# Reading a mixed greasy and charged surface on an EF-Tu-like domain

The target is a translation elongation factor EFTu-like domain-containing protein from Candidatus Curtissbacteria, and the sequence here may be only one domain of it. The binder is an antibody Fv, a heavy-chain and a light-chain variable domain, each numbered sequentially along its own chain.

Target sequence: MITNQKVGTVTHYYDKIQVAVVKLTKGDLKIGDKVEFLDKSGSPFTQTVSSMQIEHANIDIAKSGDEFGLKTEKPVKTNSPITKVA

Starting binder: VH: QVQLVQSGAEVKKPGSSVKVSCKASGGTFNKYAISWVRQAPGQGLEWMGGIIPKYGTTNYAQKFQGRVTITADESTSTAYMELSSLRSEDTAVYYCARDDYFDDPFFLIFSAEMDIWGQGTTVTVSS VL: QSALTQPASVSASPGQSITISCTGTSSKDGVSNGVSWYQQHPGKAPKLLIFDVNERPSGVSHRFSGSKSGNTASLTISGLQAEDEADYYCSSPTFDDGIVFGTGTKVTVL

Backbone model:
């Protein structure tokens, strides 16, 4: 049985460059993982994690407790969950 | 007024390196990024890389990774671009340009808002 | 590596309007809301015409306007004049690959 797991929250969104600031609260997130966001209207969409940055540097893995930038494919609702898709 | 003045034209042999300078005057060098853009004869604009002097942060286009080095000297308000292992395909006009950048606590983004350009430096690579 | 796609050329008569498109390769590699447009006359450095989709720097004619819909940005030149004959490039910031330029469009005034 495969289950989706909320791993954090989108704390801020930069529309100009399509980047979500994510606070991870559970587990980890790696380049290549699939995640679900809510768009501005509250509708879900899935994307692959393609790029993350923390402290002005690219990272391959985000860990619980990290706050980082994550490239999104479309605008994301602020204060919404990010869910890891199995 | 703000100006970017580049070093003069260069003729180089294949396999050598070239270093182009870009001196800023009339402005605050450390408030902006410097991007390097080249244009081969009859071709379009191609971003090579850039530097944010305030942080020393560089980013290079993947095509040039390993051959290009971009540096800055804040004391002289001068940026440098060095391209190594030159080939005939590197014959082009090389521009520096002042660029804005997006400064977030977690990431830096070159804005592609290049409002001041150097005059260009012609580099010819021939045997 | 993925240049933004522009038409190779566009032509029109003086006084007409033209629109130049700039399209990313996919929805995830699309044109951002930081898209800029540059004008380049032969032998000259590029000049910034538009930034942030539709903002004009001081001194740029109101005949130049920008827009964006989804993955496509557009530059419109209204009231075409002989001096508008030049090459035009779009450019967009990226999160981790620096800056990408469009393939360029030659505008000819007939």
């Amino acid at each position: 049985m495969i289950t989706n797991q909320k791993v954090g929250t989108v704390t801020h969104y930069y529309d100009k460059i399509q980047v979500a600031v994510v606070k991870l609260t559970k587990g980890d997130l790696k380049i290549g993982d699939k995640v679900e966001f809510l768009d501005k209207s509250g509708s879900p969409f899935t994307q692959t994690v393609s790029s993350m940055q923390i402290e002005h540097a690219n990272i391959d893995i985000a860990k619980s407790g990290d706050e980082f930038g994550l490239k999104t494919e479309k605008p994301v609702k602020t204060n919404s969950p990010i869910t890891k898709v199995a | 007024q703000v100006q970017l003045v580049q070093s003069g034209a260069e003729v180089k042999k294949p396999g050598s390196s070239v270093k182009v300078s870009c001196k800023a005057s009339g402005g605050t060098f450390n408030k902006y990024a410097i991007s390097w853009v080249r244009q081969a004869p009859g071709q379009g604009l191609e971003w090579m890389g850039g530097i944010i002097p305030k942080y020393g942060t560089t980013n290079y286009a993947q095509k040039f990774q390993g051959r290009v080095t971009i540096t800055a000297d804040e004391s002289t308000s001068t940026a440098y671009m060095e391209l190594s292992s030159l080939r005939s395909e590197d014959t082009a006009v090389y521009y520096c340009a002042r660029d804005d950048y997006f400064d977030d606590p977690f990431f830096l983004i070159f804005s592609a808002e290049m409002d001041i350009w150097g005059q260009g430096t012609t580099v010819t690579v021939s045997s | 590596q993925s240049a933004l796609t522009q038409p190779a050329s566009v032509s029109a008569s003086p006084g007409q309007s033209i629109t130049i498109s700039c399209t990313g390769t996919s929805s995830k590699d699309g044109v951002s809301n930081g898209v800029s447009w540059y004008q380049q006359h032969p032998g000259k450095a590029p000049k910034l015409l538009i930034f942030d989709v539709n903002e004009r720097p001081s001194g740029v004619s109101h005949r130049f306007s920008g827009s964006k819909s989804g993955n496509t940005a557009s530059l419109t030149i209204s009231g075409l004049q002989a001096e508008d004959e030049a090459d035009y490039y779009c450019s967009s910031p990226t999160f981790d690959d620096g800056i990408v330029f469009g393939t360029g469009t030659k505008v000819t005034v007939l």

The site poses a mixed problem. Target residues Tyr14, Ile17, Val19 and Val21 offer a greasy surface, but Lys16 and Lys71 place positive charge beside it, and Glu55 and Glu67 add negative charge. The loop from Ser50 to His56 is polar and exposes backbone groups that can hydrogen-bond. A binder has to cover the greasy part without stranding charge.

The starting binder does this mainly with heavy-chain CDR-H3, where Phe102, Phe106 and Phe107 lie on the greasy residues and Asp104 hydrogen-bonds to target Tyr14. On the light chain, Phe95 covers the strand and loop around target Gln53, and Asp52 forms a salt bridge with target Lys16.

Structures and outcomes alike are computed, not measured: each effect on binding is judged from how a structure prediction model scored the interface. Each design below is compared with the reference, the best design so far.

## Heavy-chain L108F + light-chain K28S

Introducing L108F + K28S into the binder is predicted to leave its affinity for the target about unchanged. Heavy-chain Leu108, in CDR-H3, rests against target His56, and Phe108 does the same. Light-chain Lys28, in CDR-L1, only grazes target Lys71; Ser28 is just as marginal, reaching Lys71 and Glu73. Swapping one greasy side chain for another at 108 probably changes little. The reference stays as it was.

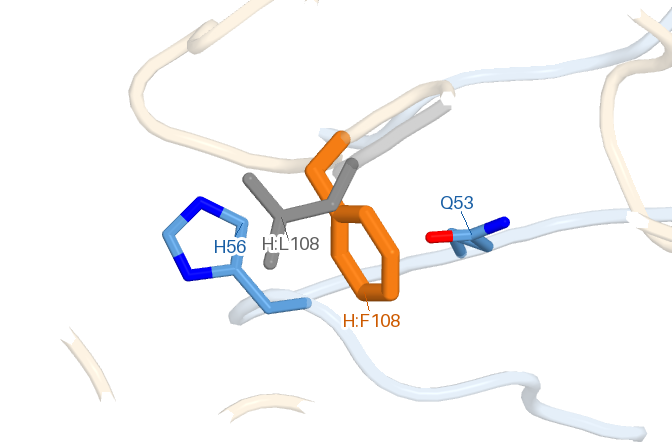
Heavy-chain L108F with target residues Gln53 and His56; the old side chain is gray, the new one orange and the target's residues blue. The close-ups each come from a single predicted structure, whose polar contacts are dashed; the text counts only contacts that most of the models share.

## Heavy-chain P105A

Introduced into the reference, P105A is expected to produce no clear net change in binding. Pro105 sits in CDR-H3 and skims target Glu55 and His56; Ala105 touches only His56, and lightly. Heavy-chain Tyr55, in CDR-H2, also loses its packing against His56. A side chain with so little contact probably has little to lose by shrinking. The reference is unchanged.

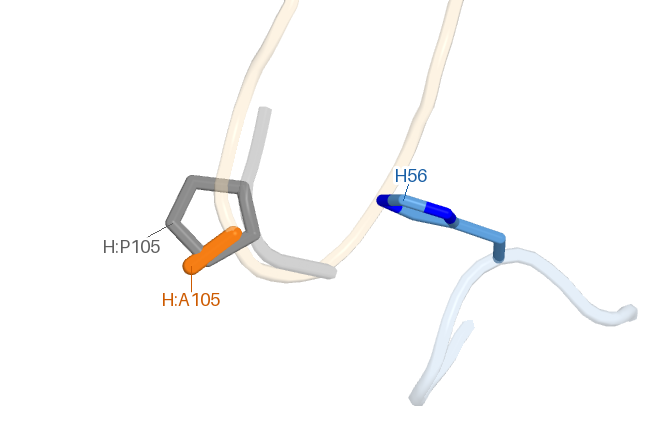
Heavy-chain P105A beside target residue His56.

## Heavy-chain Y55H + F106M

With the reference as the baseline, Y55H + F106M is predicted to keep affinity at about the same level. Tyr55 lies against target His56, while His55 holds no steady contact. At 106, in CDR-H3, Met keeps everything Phe had: packing on target Val21, Glu67 and Phe68, and backbone-to-backbone hydrogen bonds with Glu55 and His56. Met is also large and greasy, which may be why it substitutes well. Neither change is carried forward.

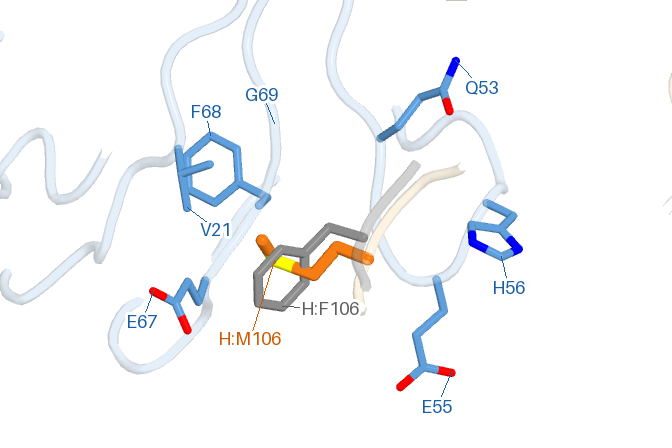
Heavy-chain F106M among target residues Val21, Gln53, Glu55, His56, Glu67, Phe68 and Gly69.

## Light-chain S27K

Computed against the reference, S27K comes out roughly flat for binding. Ser27, in CDR-L1, only brushes target Glu73. Lys27 packs against that residue and forms a salt bridge with it, an obvious match of opposite charges. The predicted gain is nonetheless negligible, perhaps because pulling both charges away from water costs about what the bridge returns. The reference keeps Ser27.

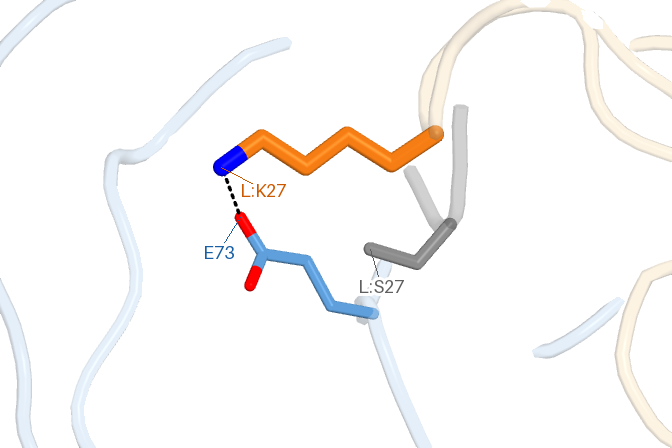
Light-chain S27K near target residue Glu73, with the old binder laid onto the new pose.

## Heavy-chain D104Y + light-chain G34L

Introducing D104Y + G34L into the binder is predicted to decrease its affinity for the target. In the reference, heavy-chain Asp104 packs on and hydrogen-bonds to target Tyr14, and its backbone hydrogen-bonds to His56. Light-chain Gly34, in CDR-L1, makes only slight contact with target Lys16. The new model is too uncertain to read contacts from. Replacing a small acid with a bulky aromatic could well disrupt the Tyr14 contact, but the pair does not show which change is at fault. The reference stands.

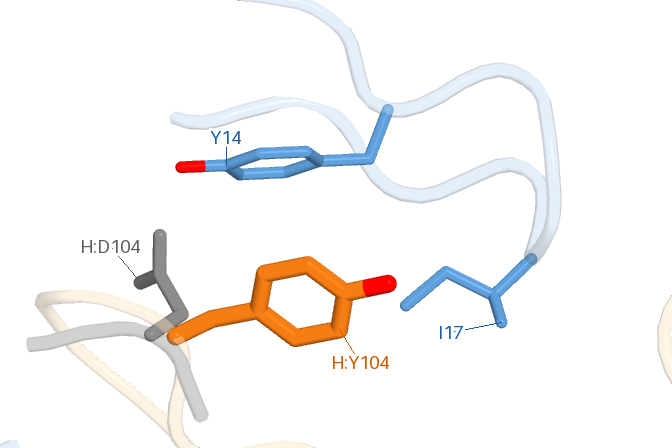
Heavy-chain D104Y with target residues Tyr14 and Ile17.

## Heavy-chain F107N + light-chain G34A

Introduced into the reference, F107N + G34A is expected to produce a loss in binding. Heavy-chain Phe107 is a central CDR-H3 contact, lying over target Tyr14, Ile17, Val19, Gln53 and Gly69. Asn is smaller and polar, a plausible mismatch for that largely greasy surface. Light-chain Ala34 adds only a methyl group near Lys16. Again the modelled pose is unreliable, and the two effects cannot be separated. Both changes are dropped.

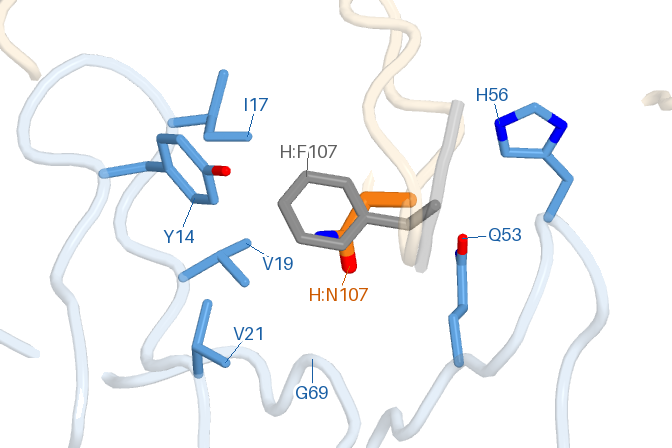
Heavy-chain F107N among target residues Tyr14, Ile17, Val19, Val21, Gln53, His56 and Gly69.

## Light-chain G34L + D96T

With the reference as the baseline, G34L + D96T is predicted to raise affinity for the target. Leu34 now packs on target Lys16 and Ile17, where Gly34 had almost nothing to offer. In CDR-L3, Asp96 gives up its hydrogen bond to target Ser51; Thr96 instead packs on Ser51 and Asn58, with a backbone hydrogen bond to Asn58. Nearby, light-chain Val31 settles on Ile17 and the Gly30 backbone bonds to Lys71, while Asn33 loses its backbone bond to Lys16. The added greasy surface at 34 is a likely contributor, though the pair gives neither change sole credit. Both are carried forward into a new reference.

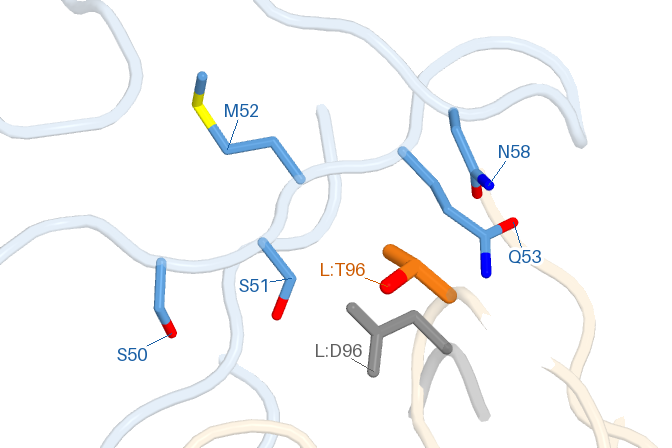
Light-chain D96T with target residues Ser50, Ser51, Met52, Gln53 and Asn58.

## Heavy-chain F107R

Computed against the new reference, F107R comes out strongly negative for binding. Arg107 still packs on target Ile17, Val19 and Gln53 and gains a hydrogen bond to Ser51, but it leaves Tyr14 and Gly69 and ends up close to Lys71. The whole pose shifts, and heavy-chain Phe106 loses its backbone bonds to Glu55 and His56. Two positive charges near each other are the likeliest problem. Phe107 stays.

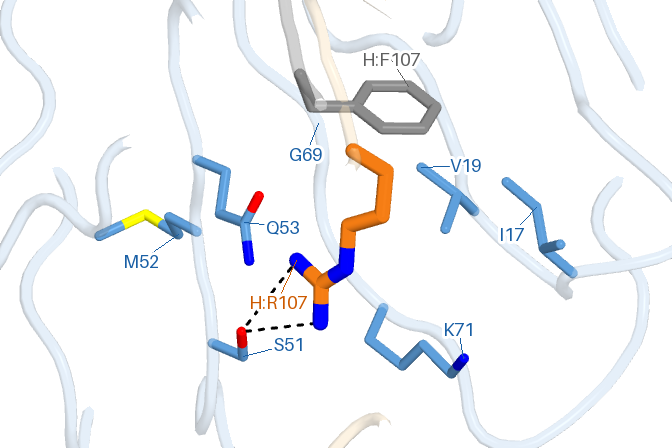
Heavy-chain F107R among target residues Ile17, Val19, Ser51, Met52, Gln53, Gly69 and Lys71.

## Heavy-chain Y55L + F107A

Introducing Y55L + F107A into the binder is predicted to leave its affinity about unchanged. Leu55 has no steady contact with the target, and Ala107 only grazes Ile17 and Gln53, so much packing disappears. New hydrogen bonds appear: heavy-chain Asp103 to His56, the Pro105 backbone to the Glu55 backbone, and light-chain Asn33 to the backbone of Asp15. These may offset the lost bulk, and Ala at least brings no charge near Lys71. The reference is kept.

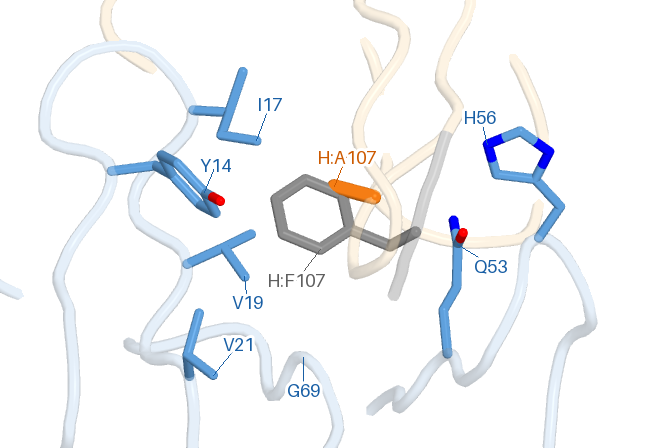
Heavy-chain F107A among target residues Tyr14, Ile17, Val19, Val21, Gln53, His56 and Gly69.

## Heavy-chain Y55D + F107Y

Introduced into the reference, Y55D + F107Y is expected to produce a large loss in binding. Tyr107 differs from Phe only by a hydroxyl, a polar group in a mostly greasy neighbourhood, while Asp55 replaces an aromatic facing His56 with a small acid. The added polarity may hurt at either position. No trustworthy pose emerges, so the contacts cannot say which change matters more. Neither is kept.

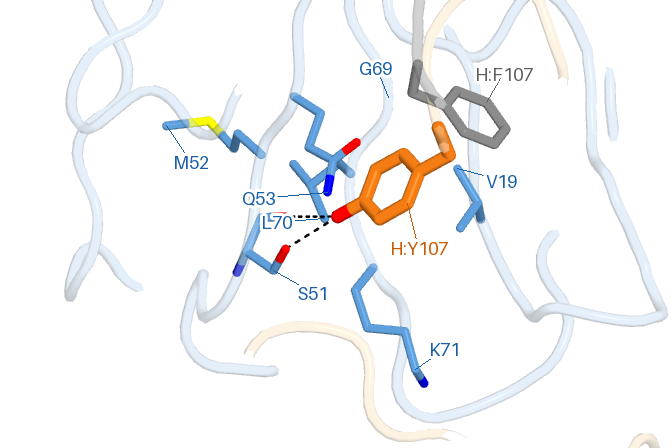
Heavy-chain F107Y among target residues Val19, Ser51, Met52, Gln53, Gly69, Leu70 and Lys71.

## Heavy-chain F106Q

With the reference as the baseline, F106Q is predicted to raise affinity for the target. Phe106 packs on target Val21, Glu67 and Phe68. Gln106 lets go of Val21 but still lies on Glu67 and Phe68, keeps the backbone bonds with Glu55 and His56, and adds a side-chain hydrogen bond to the backbone of Glu55. A polar side chain probably suits this edge, where acids and exposed backbone surround Phe68. As the only change, Gln106 earns the predicted gain and joins the reference.

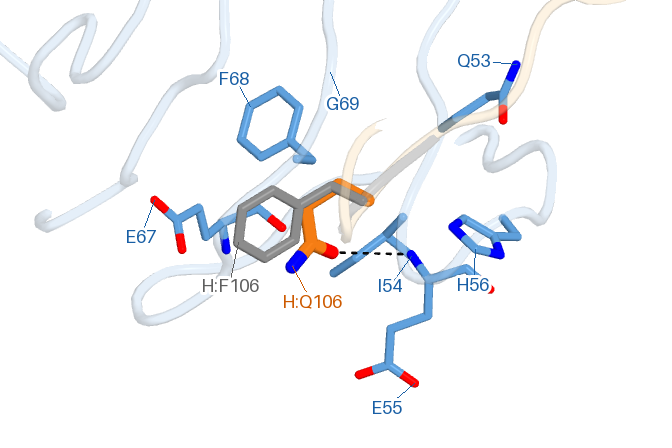
Heavy-chain F106Q among target residues Gln53, Ile54, Glu55, His56, Glu67, Phe68 and Gly69.

## Light-chain L34F + F95Y

Computed against the reference, L34F + F95Y comes out strongly negative for binding. The contacts hardly foretell this. Phe34 still covers target Lys16 and Ile17, and Tyr95, in CDR-L3, keeps the packing of Phe95 while adding a side-chain hydrogen bond to the backbone of Gly69. The one recorded loss is the heavy-chain Pro105 backbone bond to His56, which seems too small to explain the drop. The cause stays open, and Leu34 and Phe95 remain.

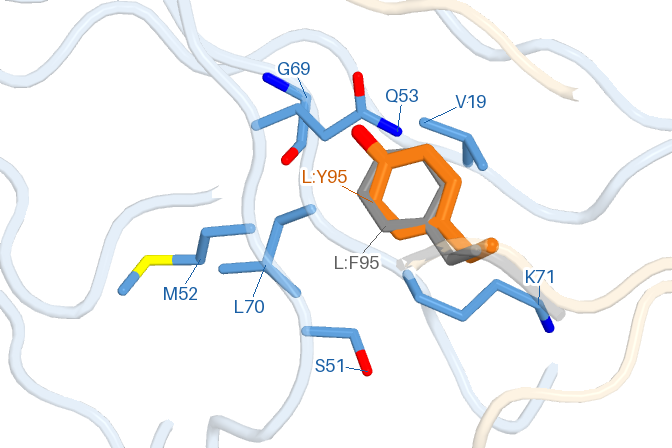
Light-chain F95Y among target residues Val19, Ser51, Met52, Gln53, Gly69, Leu70 and Lys71.

## Light-chain S32F + D97P

Introducing S32F + D97P into the binder is predicted to increase its affinity for the target. Neither new side chain does much at the interface: Phe32, in CDR-L1, has no steady contact, and Pro97, in CDR-L3, merely skims target Gln53 and Asn58. Around them, light-chain Asp29 gains a hydrogen bond to Ser50 and Val31 packs on Lys71, while Thr96 loses its packing on Ser51 and Asn58. Any benefit is therefore probably indirect, and the pair does not divide it. Both changes enter the reference.

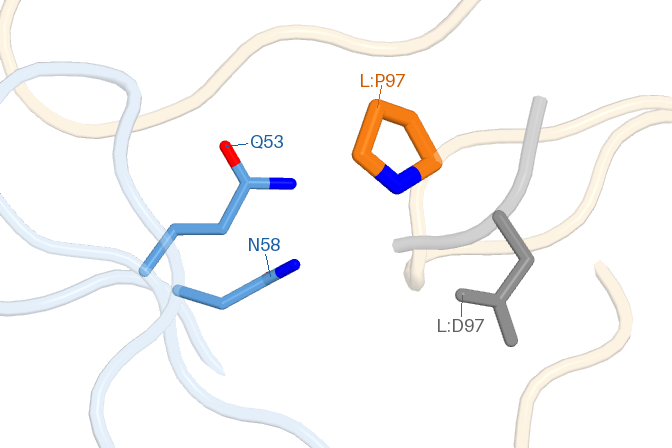
Light-chain D97P with target residues Gln53 and Asn58.

## Heavy-chain D104E

Introduced into the reference, D104E is expected to produce a loss in binding. Glu104 has the same charge and keeps Asp104's contacts with target Tyr14 and His56. The difference shows next door, where Gln106 moves onto Val21 and gives up its side-chain bond to the backbone of Glu55. The extra length of Glu may be what disturbs its neighbour. Asp104 stays.

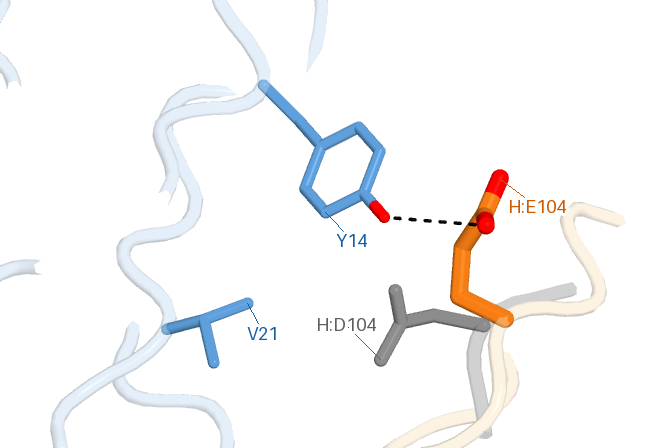
Heavy-chain D104E with target residues Tyr14 and Val21.

## Heavy-chain P105Y + light-chain L34P

With the reference as the baseline, P105Y + L34P is predicted to lower affinity for the target. Heavy-chain Tyr105, for all its size, touches Glu55 and His56 as lightly as Pro did. Light-chain Pro34 keeps Ile17 but loses Lys16, and Val31 comes away from both Ile17 and Lys71. A new Asn33 backbone bond to Lys71 does not make up for this. The smaller greasy surface of Pro is a reasonable suspect, though the pair leaves it unproven. The reference holds.

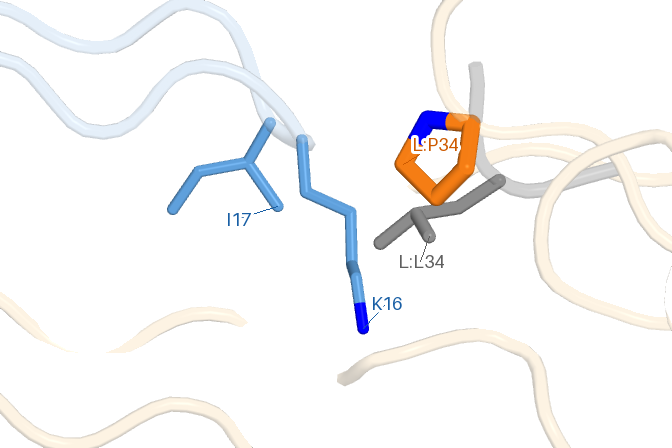
Light-chain L34P with target residues Lys16 and Ile17.

## Heavy-chain D104E + light-chain G30L

Computed against the reference, D104E + G30L comes out negative for binding. Glu104 behaves as it does alone, and Gln106 again trades its Glu55 bond for Val21. On the light chain, Leu30 loses the Gly30 backbone bond to target Lys71, and Asp29 loses its bonds to Ser50 and Ser51. The bulk of Leu may crowd this tight loop, but its own share of the loss is not isolated. Neither change is adopted.

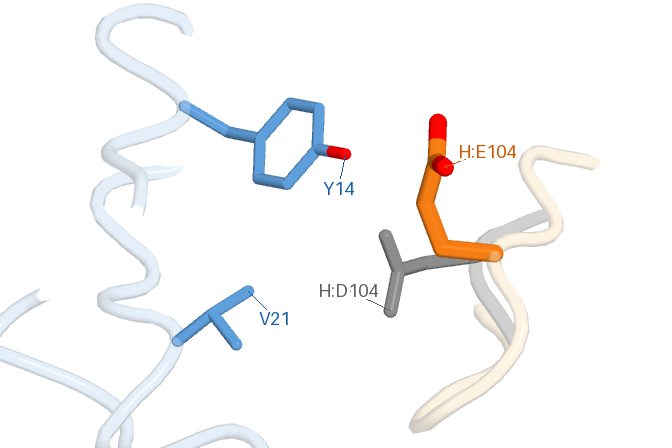
Heavy-chain D104E, here paired with light-chain G30L, with target residues Tyr14 and Val21.

## The final design

The best design carries heavy-chain F106Q and light-chain S32F, G34L, D96T and D97P. It is predicted to bind far better than the starting binder, and its modelled interface is confident.

Final binder: VH: QVQLVQSGAEVKKPGSSVKVSCKASGGTFNKYAISWVRQAPGQGLEWMGGIIPKYGTTNYAQKFQGRVTITADESTSTAYMELSSLRSEDTAVYYCARDDYFDDPQFLIFSAEMDIWGQGTTVTVSS VL: QSALTQPASVSASPGQSITISCTGTSSKDGVFNLVSWYQQHPGKAPKLLIFDVNERPSGVSHRFSGSKSGNTASLTISGLQAEDEADYYCSSPTFTPGIVFGTGTKVTVL

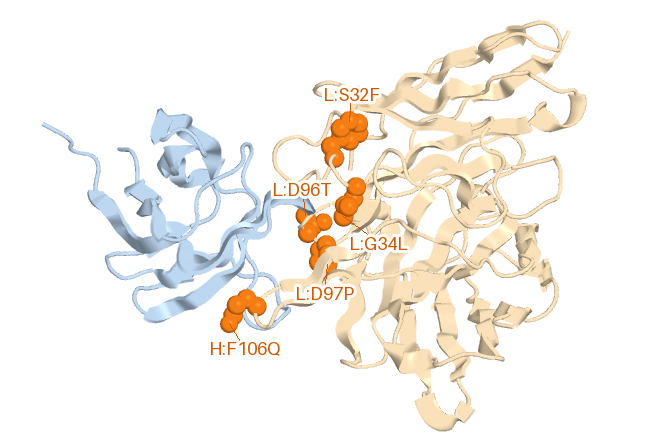
The whole final complex, with the target in pale blue, the binder in pale orange and the side chains that differ from the start as orange spheres.

## What this target wants from a binder

The predictions favor a CDR-H3 that divides its work. Heavy-chain 104 wants a short acid beside target Tyr14: even Glu is predicted to cost affinity, and Tyr loses in a pair. Position 106 favors Gln, which can reach the backbone of Glu55 while lying on Phe68; Met merely holds level, in a pair. Position 107 faces the greasy surface and should stay uncharged. Arg near Lys71 is strongly disfavored, and Asn and Tyr both sit in losing pairs. Ala holds level alongside Y55L, so the full aromatic may not be essential.

On the light chain, the predictions favor Leu at 34, over Lys16 and Ile17, though it is only ever tested in pairs; designs with Ala, Phe or Pro there all lose, also in pairs. Phe95 is best left alone, since its one replacement, Tyr, belongs to a large predicted loss that the contacts do not explain. Gly30 and Asp29 supply hydrogen bonds to Lys71 and the serine loop, and bulk at 30 appears risky. Asp52 pairs with Lys16 and Phe102 covers Tyr14 and Ile17, but neither is tested.

Heavy-chain 55, 105 and 108 look more forgiving, although Asp55 and Tyr105 appear in losing pairs. The wider caution is that an added contact is no guarantee: the S27K salt bridge brings no clear predicted gain, and the extra hydrogen bonds of Arg107 and Tyr95 come with large predicted losses.